Designing an antibody against a Daphnia cytochrome b5 domain protein

The surface covered by this antibody is a largely acidic patch of helix and loop, with an aromatic side chain in its midst. It belongs to a cytochrome b5 heme-binding domain-containing protein from Daphnia, and the sequence used may represent a single domain. All structures and outcomes here are computed, and none has been tested by experiment.

The target sequence is: MNTSITDIDLSSLKKALTTATLSQQMVSLASNTFRLAASAITRLQQQQQREAELASLAHLPEYSLEQVSWHDQEDDCWIVLNDKVYNVTKLIHNHPGGSEVMMEQAGRDATLAFRSVGHSIDTIEQVDEFLVGILPAKERIYLRPAK

The starting antibody Fv is: VH: EVQLVQSGAEVKKPGASVKVSCKASGYTYTSRYVYWVRQAPGQGLEWIGEIDTDDGSTNFNEKFKSRATLTVDTSTSTAYLELSSLRSEDTAVYYCARGRFASYWGQGTLVTVSS VL: DIQMTQSPSSLSASVGDRVTITCKASQNVYDMFAWFQQKPGKAPKGLIRSADNLASGVPSRFSGSGSGTDFTLTISSLQPEDFATYYCQQGYNGIWTFGQGTKVEIK

Modelled complex:
């Protein structure tokens, strides 16, 4: 599928940007063209990453936010992170110092709360073994397919 | 350990209002919803409604929607049920509960409506 | 409104018996379903959450099963302290409905 920006010949763009004898007008035009091409490449890479993640999750059951909200107890605790559903009950039992913060998000979408306390990708990777499902498409914010 | 303590028994005349309180203590983290359930003498459980303590939104059994008001005072960890235009059939024990499957229940508040 | 039909309305059983109580929802409630126990003069107590999750501190002789519209509470070996009334409850779409209750009497 072609986008007008992704069809730009990067070899031709680079040649335009490396000729140091160009006029001020030619340098400005080449710089603007390079910014547009770089932005388009970044968006394509992000879309490809999103599509690959969705495909890897296709086998998981769907749980609505309402269903997740029923799992809000110390002995039955689910959270949602980036549209994915995690059963974190064992994490709460194994991490008593952090259990109060986790329980505030029990049965809820915890994505923003995780980011506000500075959780790293390593912390997110630690919860991957507790993945149990994904939100239905209509409730997804982060893993939406392009239409 | 979480405890839910409700206000004491009330005797009301038909047409009056009653306000039942439910104070949570011993809480290490916040359950989002507070539920209200009543039980008339010799009868089963009847759901009145719920309030979301995060934003104050409510859901009601349609039977009570026009007469029931649910509020929460987060500074005192106290939820309130107000039921207006009382009738004799509103005589019941009124319970508050917290947690999605009502893991914690108050002790109940007997409200008697009689002339 | 979702109707919850509980069966039987009462039963009499001996200590050690296997007891089964069923509950039928008038429409799909997924696993947004619970069982409660209530003894005379006491508040209800949660037994089973999300159809089959045993609440903390509830003896393992209690179990729940089912999803969608048909749910079952089983007491594998009835004990004297299990004399109570049992209620099923659904909570789909933020609206609760209770079954009418099942009174379990010990012979």
């Amino acid at each position: 599928m072609n986008t007008s920006i992704t069809d730009i010949d990067l070899s031709s763009l680079k040649k335009a940007l490396t000729t140091a004898t160009l006029s001020q007008q030619m340098v400005s035009l080449a710089s603007n063209t390079f910014r547009l091409a770089a932005s388009a490449i970044t968006r394509l890479q992000q879309q490809q990453q999103r599509e690959a993640e969705l495909a890897s999750l296709a086998h998981l059951p769907e749980y609505s936010l309402e269903q997740v909200s029923w799992h809000d107890q110390e002995d039955d605790c689910w959270i949602v992170l980036n549209d994915k559903v995690y059963n974190v009950t064992k994490l709460i039992h194994n991490h008593p110092g952090g259990s109060e913060v986790m329980m505030e998000q029990a049965g809820r979408d915890a994505t923003l709360a995780f980011r506000s306390v500075g959780h790293s990708i390593d912390t997110i990777e630690q919860v991957d073994e507790f993945l149990v499902g994904i939100l239905p498409a209509k409730e997804r914010i982060y893993l939406r397919p392009a239409k | 350990e979480v405890q839910l303590v409700q206000s004491g028994a009330e005797v009301k005349k038909p047409g009056a209002s009653v306000k039942v309180s439910c104070k949570a203590s011993g809480y290490t983290y916040t359950s989002r919803y507070v539920y209200w359930v009543r039980q008339a003498p010799g009868q089963g459980l009847e759901w009145i409604g719920e309030i979301d303590t995060d934003d104050g939104s409510t859901n009601f059994n349609e039977k009570f929607k026009s007469r029931a008001t649910l509020t929460v005072d987060t500074s005192t960890s106290t939820a309130y049920l107000e039921l207006s235009s009382l009738r004799s059939e509103d005589t019941a024990v009124y319970y508050c509960a917290r947690g999605r499957f009502a893991s914690y229940w108050g002790q109940g508040t007997l409200v008697t409506v009689s002339s | 409104d979702i109707q919850m039909t509980q069966s039987p309305s009462s039963l009499s059983a001996s200590v050690g018996d296997r007891v089964t109580i069923t509950c039928k929802a008038s429409q799909n409630v997924y696993d947004m379903f619970a069982w409660f126990q209530q003894k005379p003069g006491k508040a209800p107590k949660g037994l089973i959450r999300s159809a089959d999750n045993l609440a903390s501190g509830v003896p393992s002789r209690f179990s729940g099963s089912g999803s969608g519209t048909d749910f079952t509470l089983t007491i594998s070996s009835l004990q004297p302290e299990d004399f109570a009334t049992y209620y099923c409850q659904q909570g789909y779409n933020g609206i609760w409905t209770f079954g009418q209750g099942t009174k379990v009497e010990i012979k």

Numbering runs sequentially along each chain. Antibody residues are marked heavy or light, and unmarked residues belong to the target. The patch comprises helical Glu66, Gln67, Ser69, Trp70, Met103 and Glu104, and loop residues His71, Asp72, Gln73, Asp75, Asp76 and Arg108. Each trial modifies the template, meaning the best design so far.

The first trial is light Tyr92Glu in CDR-L3, where the tyrosine grazes Glu66. Should this substitution be adopted, the target is predicted to be held more weakly. The variant has no reliable docking geometry, perhaps because the new carboxylate repels Glu66. The template stays.

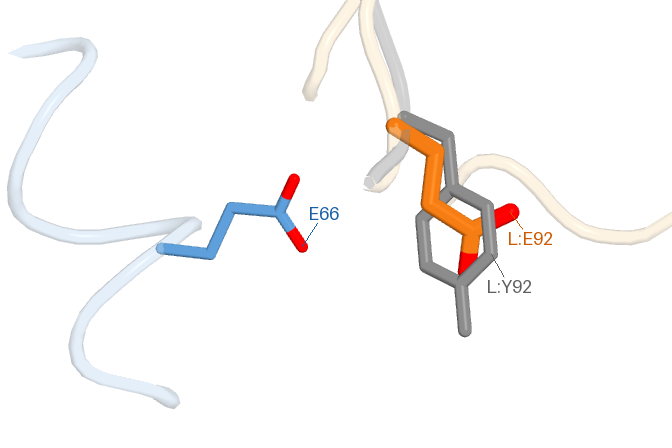
Light Tyr92Glu is shown near Glu66, with the old side chain gray, the new one orange and target residues blue. Only one of the repeated predictions is pictured each time, with dashes for its possible hydrogen bonds; the description keeps to bonds found in a majority of the models.

Light Met32Leu alters a CDR-L1 residue lying against Glu66, Gln67 and Trp70. The variant brings a predicted gain in affinity and becomes the template. Leucine keeps the same partners, although light Ser56 loses its backbone hydrogen bond to Asp75. Being less flexible than methionine, leucine may fill this space at a smaller entropic cost.

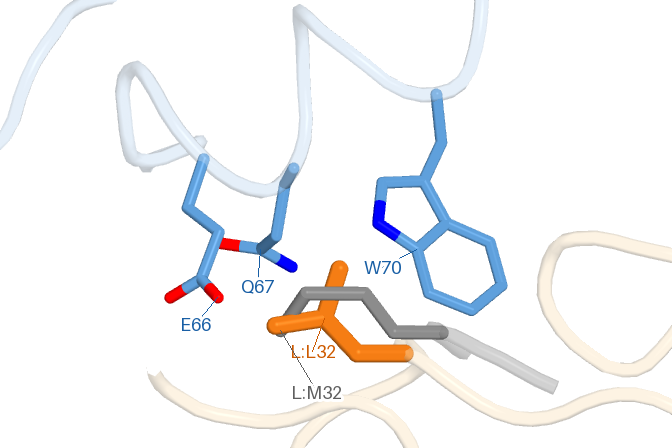
Light Met32Leu is shown with Glu66, Gln67 and Trp70.

Next door, light Asp31Ser replaces an aspartate that hydrogen-bonds to Gln67. The prediction places it far below the template. No dependable pose emerges. Serine is shorter and uncharged, and probably cannot reproduce the bond between carboxylate and amide.

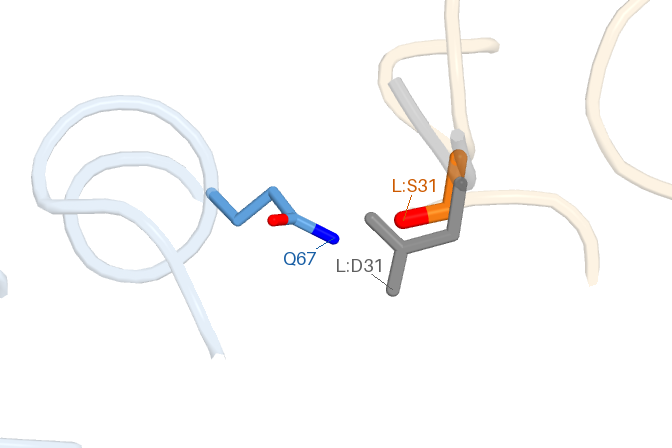
Light Asp31Ser is shown with Gln67.

Heavy Arg32Ser changes a CDR-H1 arginine that rests against Arg108 despite their like charges. The binder with serine is expected to roughly match the template, which is retained. Serine hydrogen-bonds to Arg108, while heavy Arg100 loses a hydrogen bond to Ser69, so gain and loss may cancel.

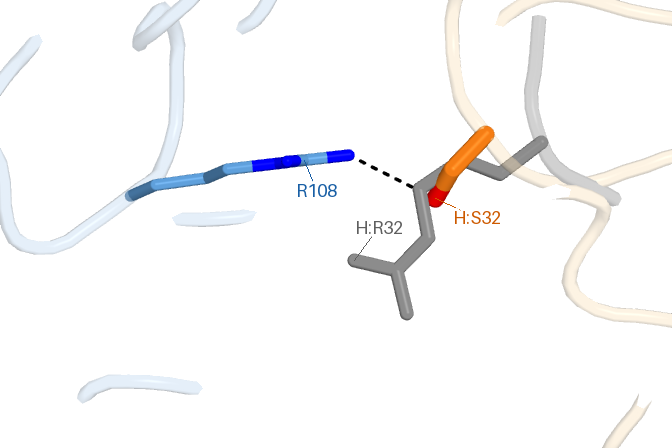
Heavy Arg32Ser is shown with Arg108.

Heavy Arg32Asn replaces the same neighbor of Arg108 with an amide. Modelled in the complex, it seems no different as a binder, and the template stays. Asparagine only brushes Arg108; light Ser56 regains its bond to Asp75, and heavy Arg100 no longer rests on Ser69. With two neutral replacements making little difference, the apparent repulsion probably costs little.

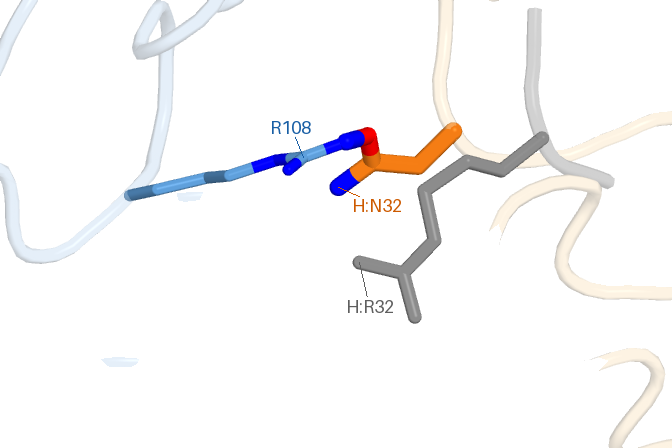
Heavy Arg32Asn is shown with Arg108.

Light Arg49Glu reverses the charge of a framework residue that contacts Gln73 and forms salt bridges with Asp75 and Asp76. The predicted effect on affinity is severely detrimental. The model finds no convincing complex, plausibly because attraction to the acidic loop has become repulsion.

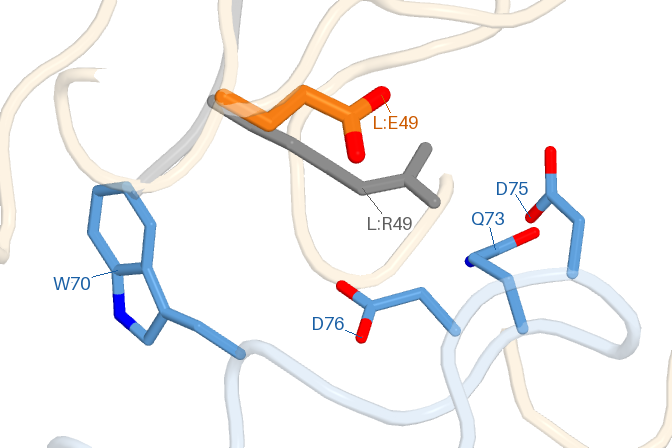
The light Arg49Glu variant is laid onto the earlier design's pose, with Trp70, Gln73, Asp75 and Asp76.

The next trial pairs heavy Phe101Arg in CDR-H3 with light Leu32Lys. Both original residues lie against Trp70, and the leucine also meets Glu66 and Gln67. With these substitutions, the predicted hold on the target is far weaker. The pose becomes uncertain. Crowding two charges around the indole ring may be costly, but their effects cannot be separated.

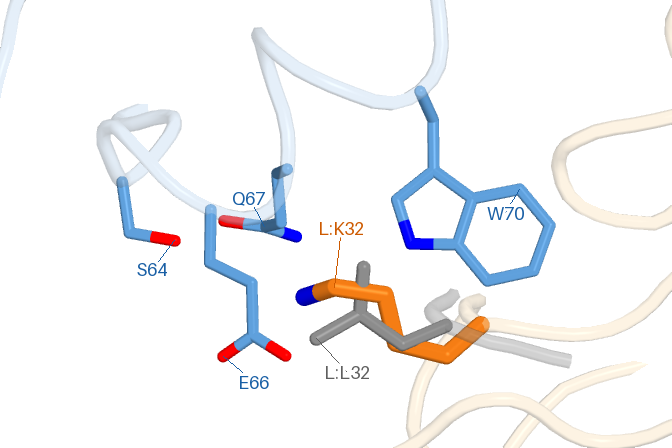
Light Leu32Lys is shown with Ser64, Glu66, Gln67 and Trp70.

Light Asn53Lys replaces a CDR-L2 residue that hydrogen-bonds to Asp76. The variant shows a predicted loss of affinity and is set aside. Lysine merely skims His71 and Asp76, while heavy Arg100 trades its hydrogen bond to Ser69 for a salt bridge with Asp72. A short, well-placed amide apparently serves better here than a long, mobile cation.

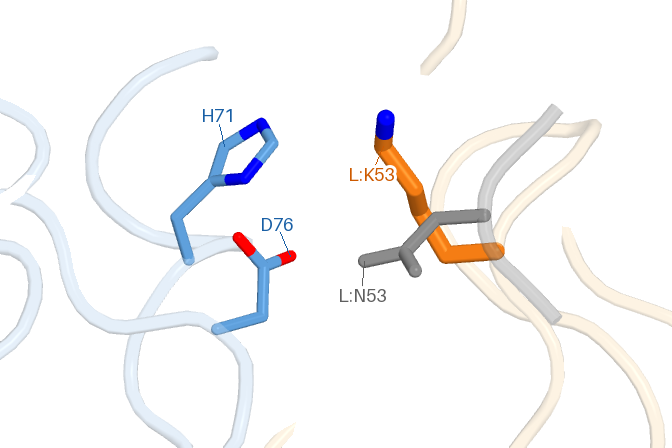
Light Asn53Lys is shown with His71 and Asp76.

Light Tyr92Lys returns to the tyrosine at the edge of Glu66. The calculation places it above the template, and it is carried forward. Lysine also makes only glancing contact, and light Gly94 loses its backbone hydrogen bond to Glu66. No salt bridge appears, but longer-range attraction would explain why lysine helps where glutamate hurts.

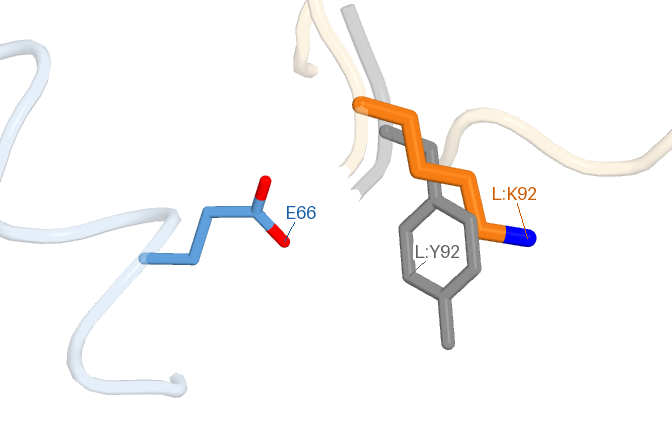
Light Tyr92Lys is shown with Glu66.

Light Leu32Tyr puts an aromatic ring in place of the leucine touching Glu66, Gln67 and Trp70. This binder is predicted to underperform the template. Tyrosine keeps only Trp70, and the pose shifts. The heavy chain gains contacts, including a salt bridge from heavy Arg100 to Glu66, but light Asp31 loses its bond to Gln67, and light Arg49 and light Asn53 lose theirs to Asp76. The ring is probably too bulky for the original fit.

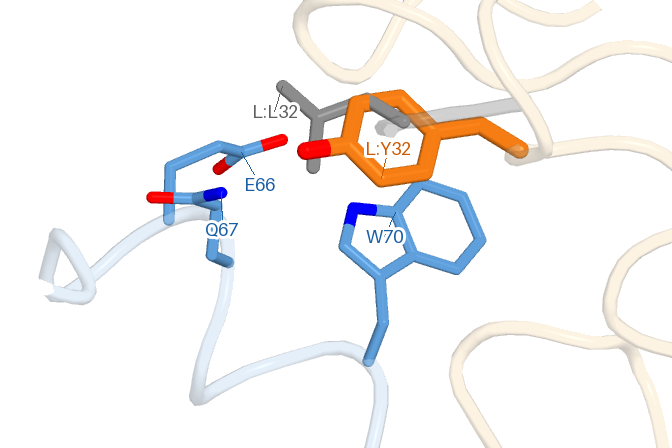
Light Leu32Tyr is shown with Glu66, Gln67 and Trp70.

Light Gly94Ser adds a small side chain in CDR-L3, where glycine has only marginal contact with Glu66. The modelled variant seems to bind about as well as the template, which stays. Serine is equally peripheral, so its hydroxyl apparently has little to offer.

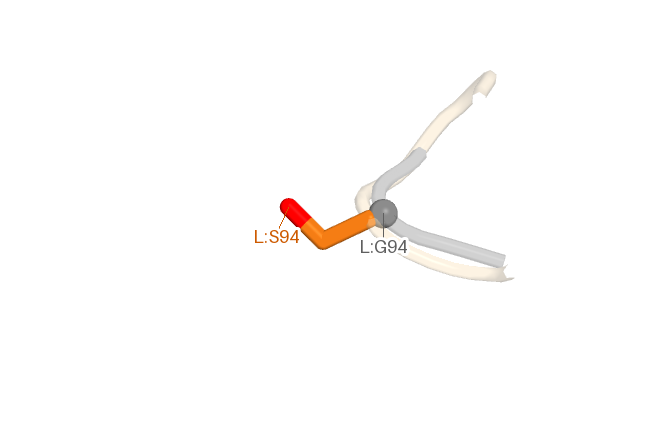
Light Gly94Ser is shown, with no target residue close enough to be drawn.

Heavy Gly99Pro is combined with light Arg49Met. The CDR-H3 glycine grazes Gln73, and the arginine pairs with Asp75 and Asp76. The expected effect on affinity is strongly unfavorable. No trustworthy pose is found. Losing the positive charge fits the earlier result at light position 49, although proline could also distort the heavy-chain loop.

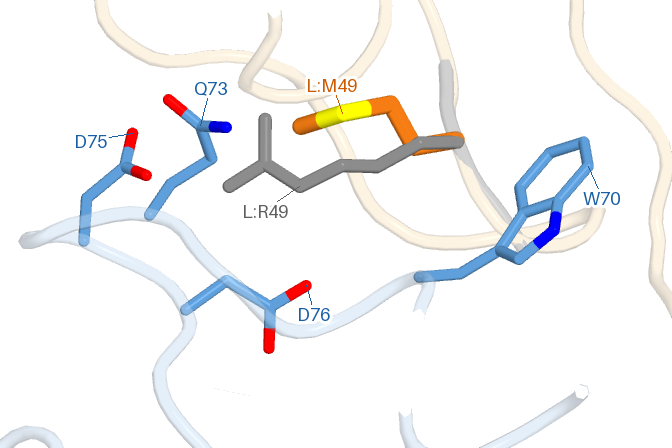
The variant with light Arg49Met is laid onto the earlier design's pose, with Trp70, Gln73, Asp75 and Asp76.

Heavy Tyr104His changes a CDR-H3 residue on the fringe of Gln73. If it is adopted, the target should be held about equally tightly in the model, so the template stands. Histidine is just as loosely engaged, suggesting that neither ring contributes much.

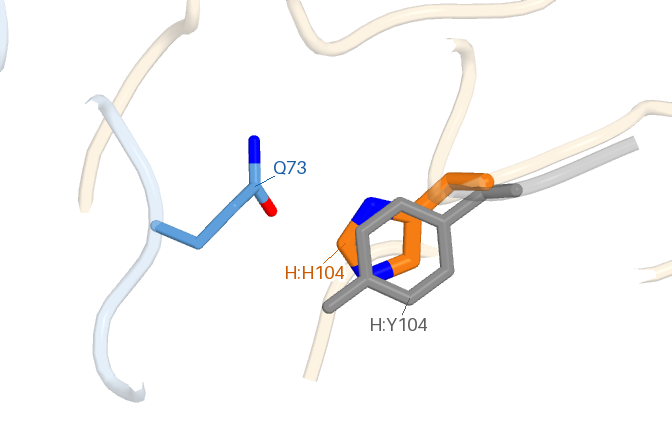
Heavy Tyr104His is shown with Gln73.

Heavy Ser31Ala and heavy Ser103Thr are tried together. The first serine, in CDR-H1, has no persistent target contact, and the second, in CDR-H3, brushes Gln73. Predicted affinity is roughly unchanged, and neither is kept. Alanine remains unengaged and threonine still only brushes Gln73, as might be expected of modest changes at the rim.

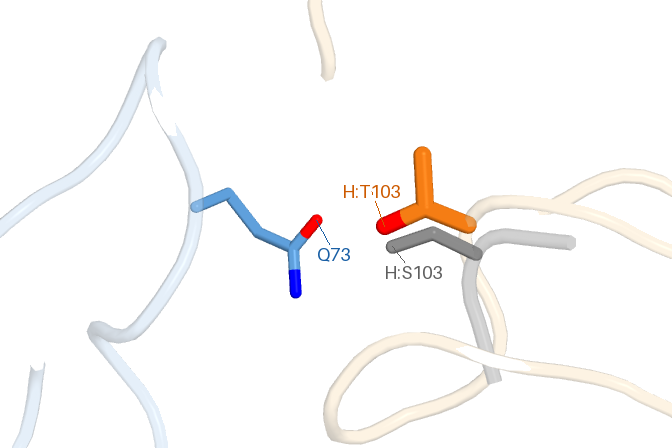
Heavy Ser103Thr is shown with Gln73.

Heavy Ser103Asn accompanies light Leu32Ile, changing the serine near Gln73 and the leucine against Glu66, Gln67 and Trp70. The prediction puts the pair below the template. Asparagine hydrogen-bonds to Gln73, and isoleucine retains leucine's partners. However, light Asp31 switches its hydrogen bond from Gln67 to His71, and light Arg49 loses its salt bridge with Asp76. Isoleucine's branching may nudge CDR-L1, but either substitution could be responsible.

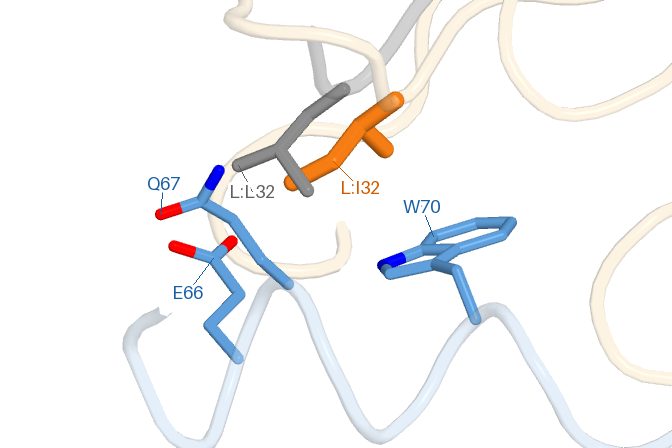
Light Leu32Ile is shown with Glu66, Gln67 and Trp70.

Heavy Phe101Ala and light Phe33Val replace two aromatic residues, the first lying against Trp70 and the second, in CDR-L1, just reaching it. The binder with both is predicted to outbind the template and takes its place. Alanine still rests on Trp70, and valine remains marginal. Light Asp31 gains packing against Gln67, while light Arg49 gives up its salt bridge with Asp76. Less bulk may let the helix settle more comfortably, though neither substitution can be credited alone.

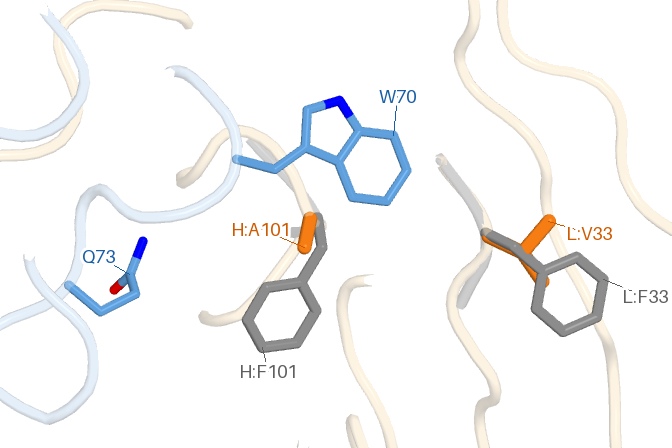
Heavy Phe101Ala and light Phe33Val are shown with Trp70 and Gln73.

Heavy Arg32Pro is paired with heavy Gly99Ser. The arginine lies against Arg108, and the glycine skims Asp72 and Gln73. In the modelled complex, the variant appears about as strong a binder as the template, which is retained. Proline has little contact with Arg108, while serine presses against Gln73 and hydrogen-bonds to it. The contacts do not explain why this bond brings no net benefit.

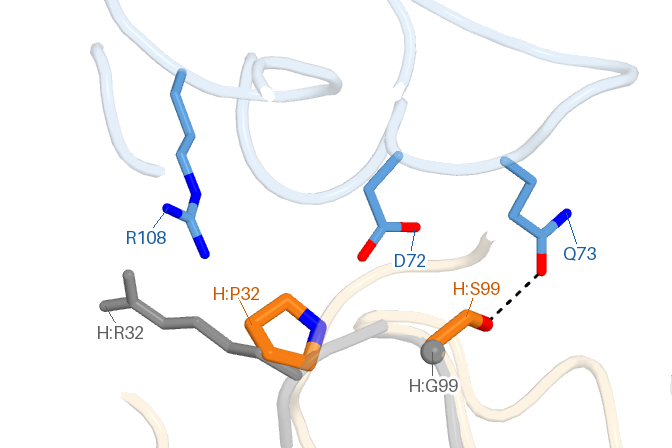
Heavy Gly99Ser and heavy Arg32Pro are shown with Asp72, Gln73 and Arg108.

The best design overall carries light Met32Leu, light Tyr92Lys, light Phe33Val and heavy Phe101Ala. It is predicted to bind far better than the starting antibody, and its interface is modelled with confidence.

Its sequence is: VH: EVQLVQSGAEVKKPGASVKVSCKASGYTYTSRYVYWVRQAPGQGLEWIGEIDTDDGSTNFNEKFKSRATLTVDTSTSTAYLELSSLRSEDTAVYYCARGRAASYWGQGTLVTVSS VL: DIQMTQSPSSLSASVGDRVTITCKASQNVYDLVAWFQQKPGKAPKGLIRSADNLASGVPSRFSGSGSGTDFTLTISSLQPEDFATYYCQQGKNGIWTFGQGTKVEIK

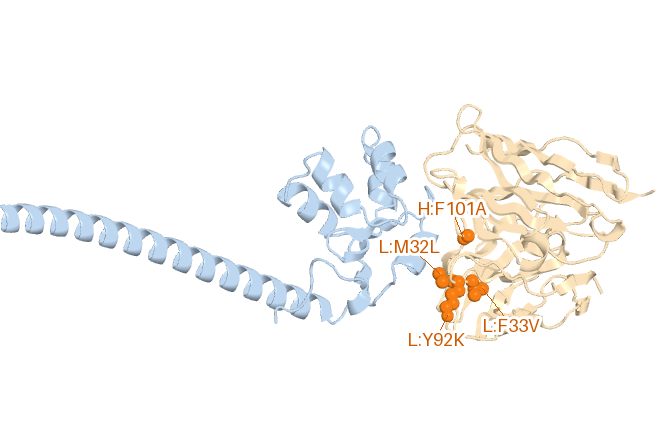
The whole final complex is shown with the target pale blue, the binder pale orange and side chains that differ from the start as orange spheres.

The predictions favor a binder that surrounds Trp70 with compact nonpolar side chains and anchors the polar residues on either side. Leucine is the best residue tried at light position 32, and alanine at heavy 101 with valine at light 33 is preferred to two phenylalanines. Light Asp31 should keep its hydrogen bond to Gln67. The acidic loop calls for arginine at light 49, paired with Asp75, and asparagine at light 53, bonded to Asp76, while lysine suits light 92 near Glu66. Heavy Arg100, against Ser69, Trp70 and Asp72, and light Ser50, Ser56 and Asn93 also contribute contacts, though none is tested by substitution.

The predictions disfavor glutamate at light 49 or 92, serine at light 31, tyrosine at light 32 and a pair of positive charges beside Trp70. Lysine at light 53 shows that a nearby acid does not always reward a cation. Heavy 31, 32 and 104 and light 94 appear tolerant, and added hydrogen bonds to Gln73 or Arg108 bring no predicted net gain in the variants tried.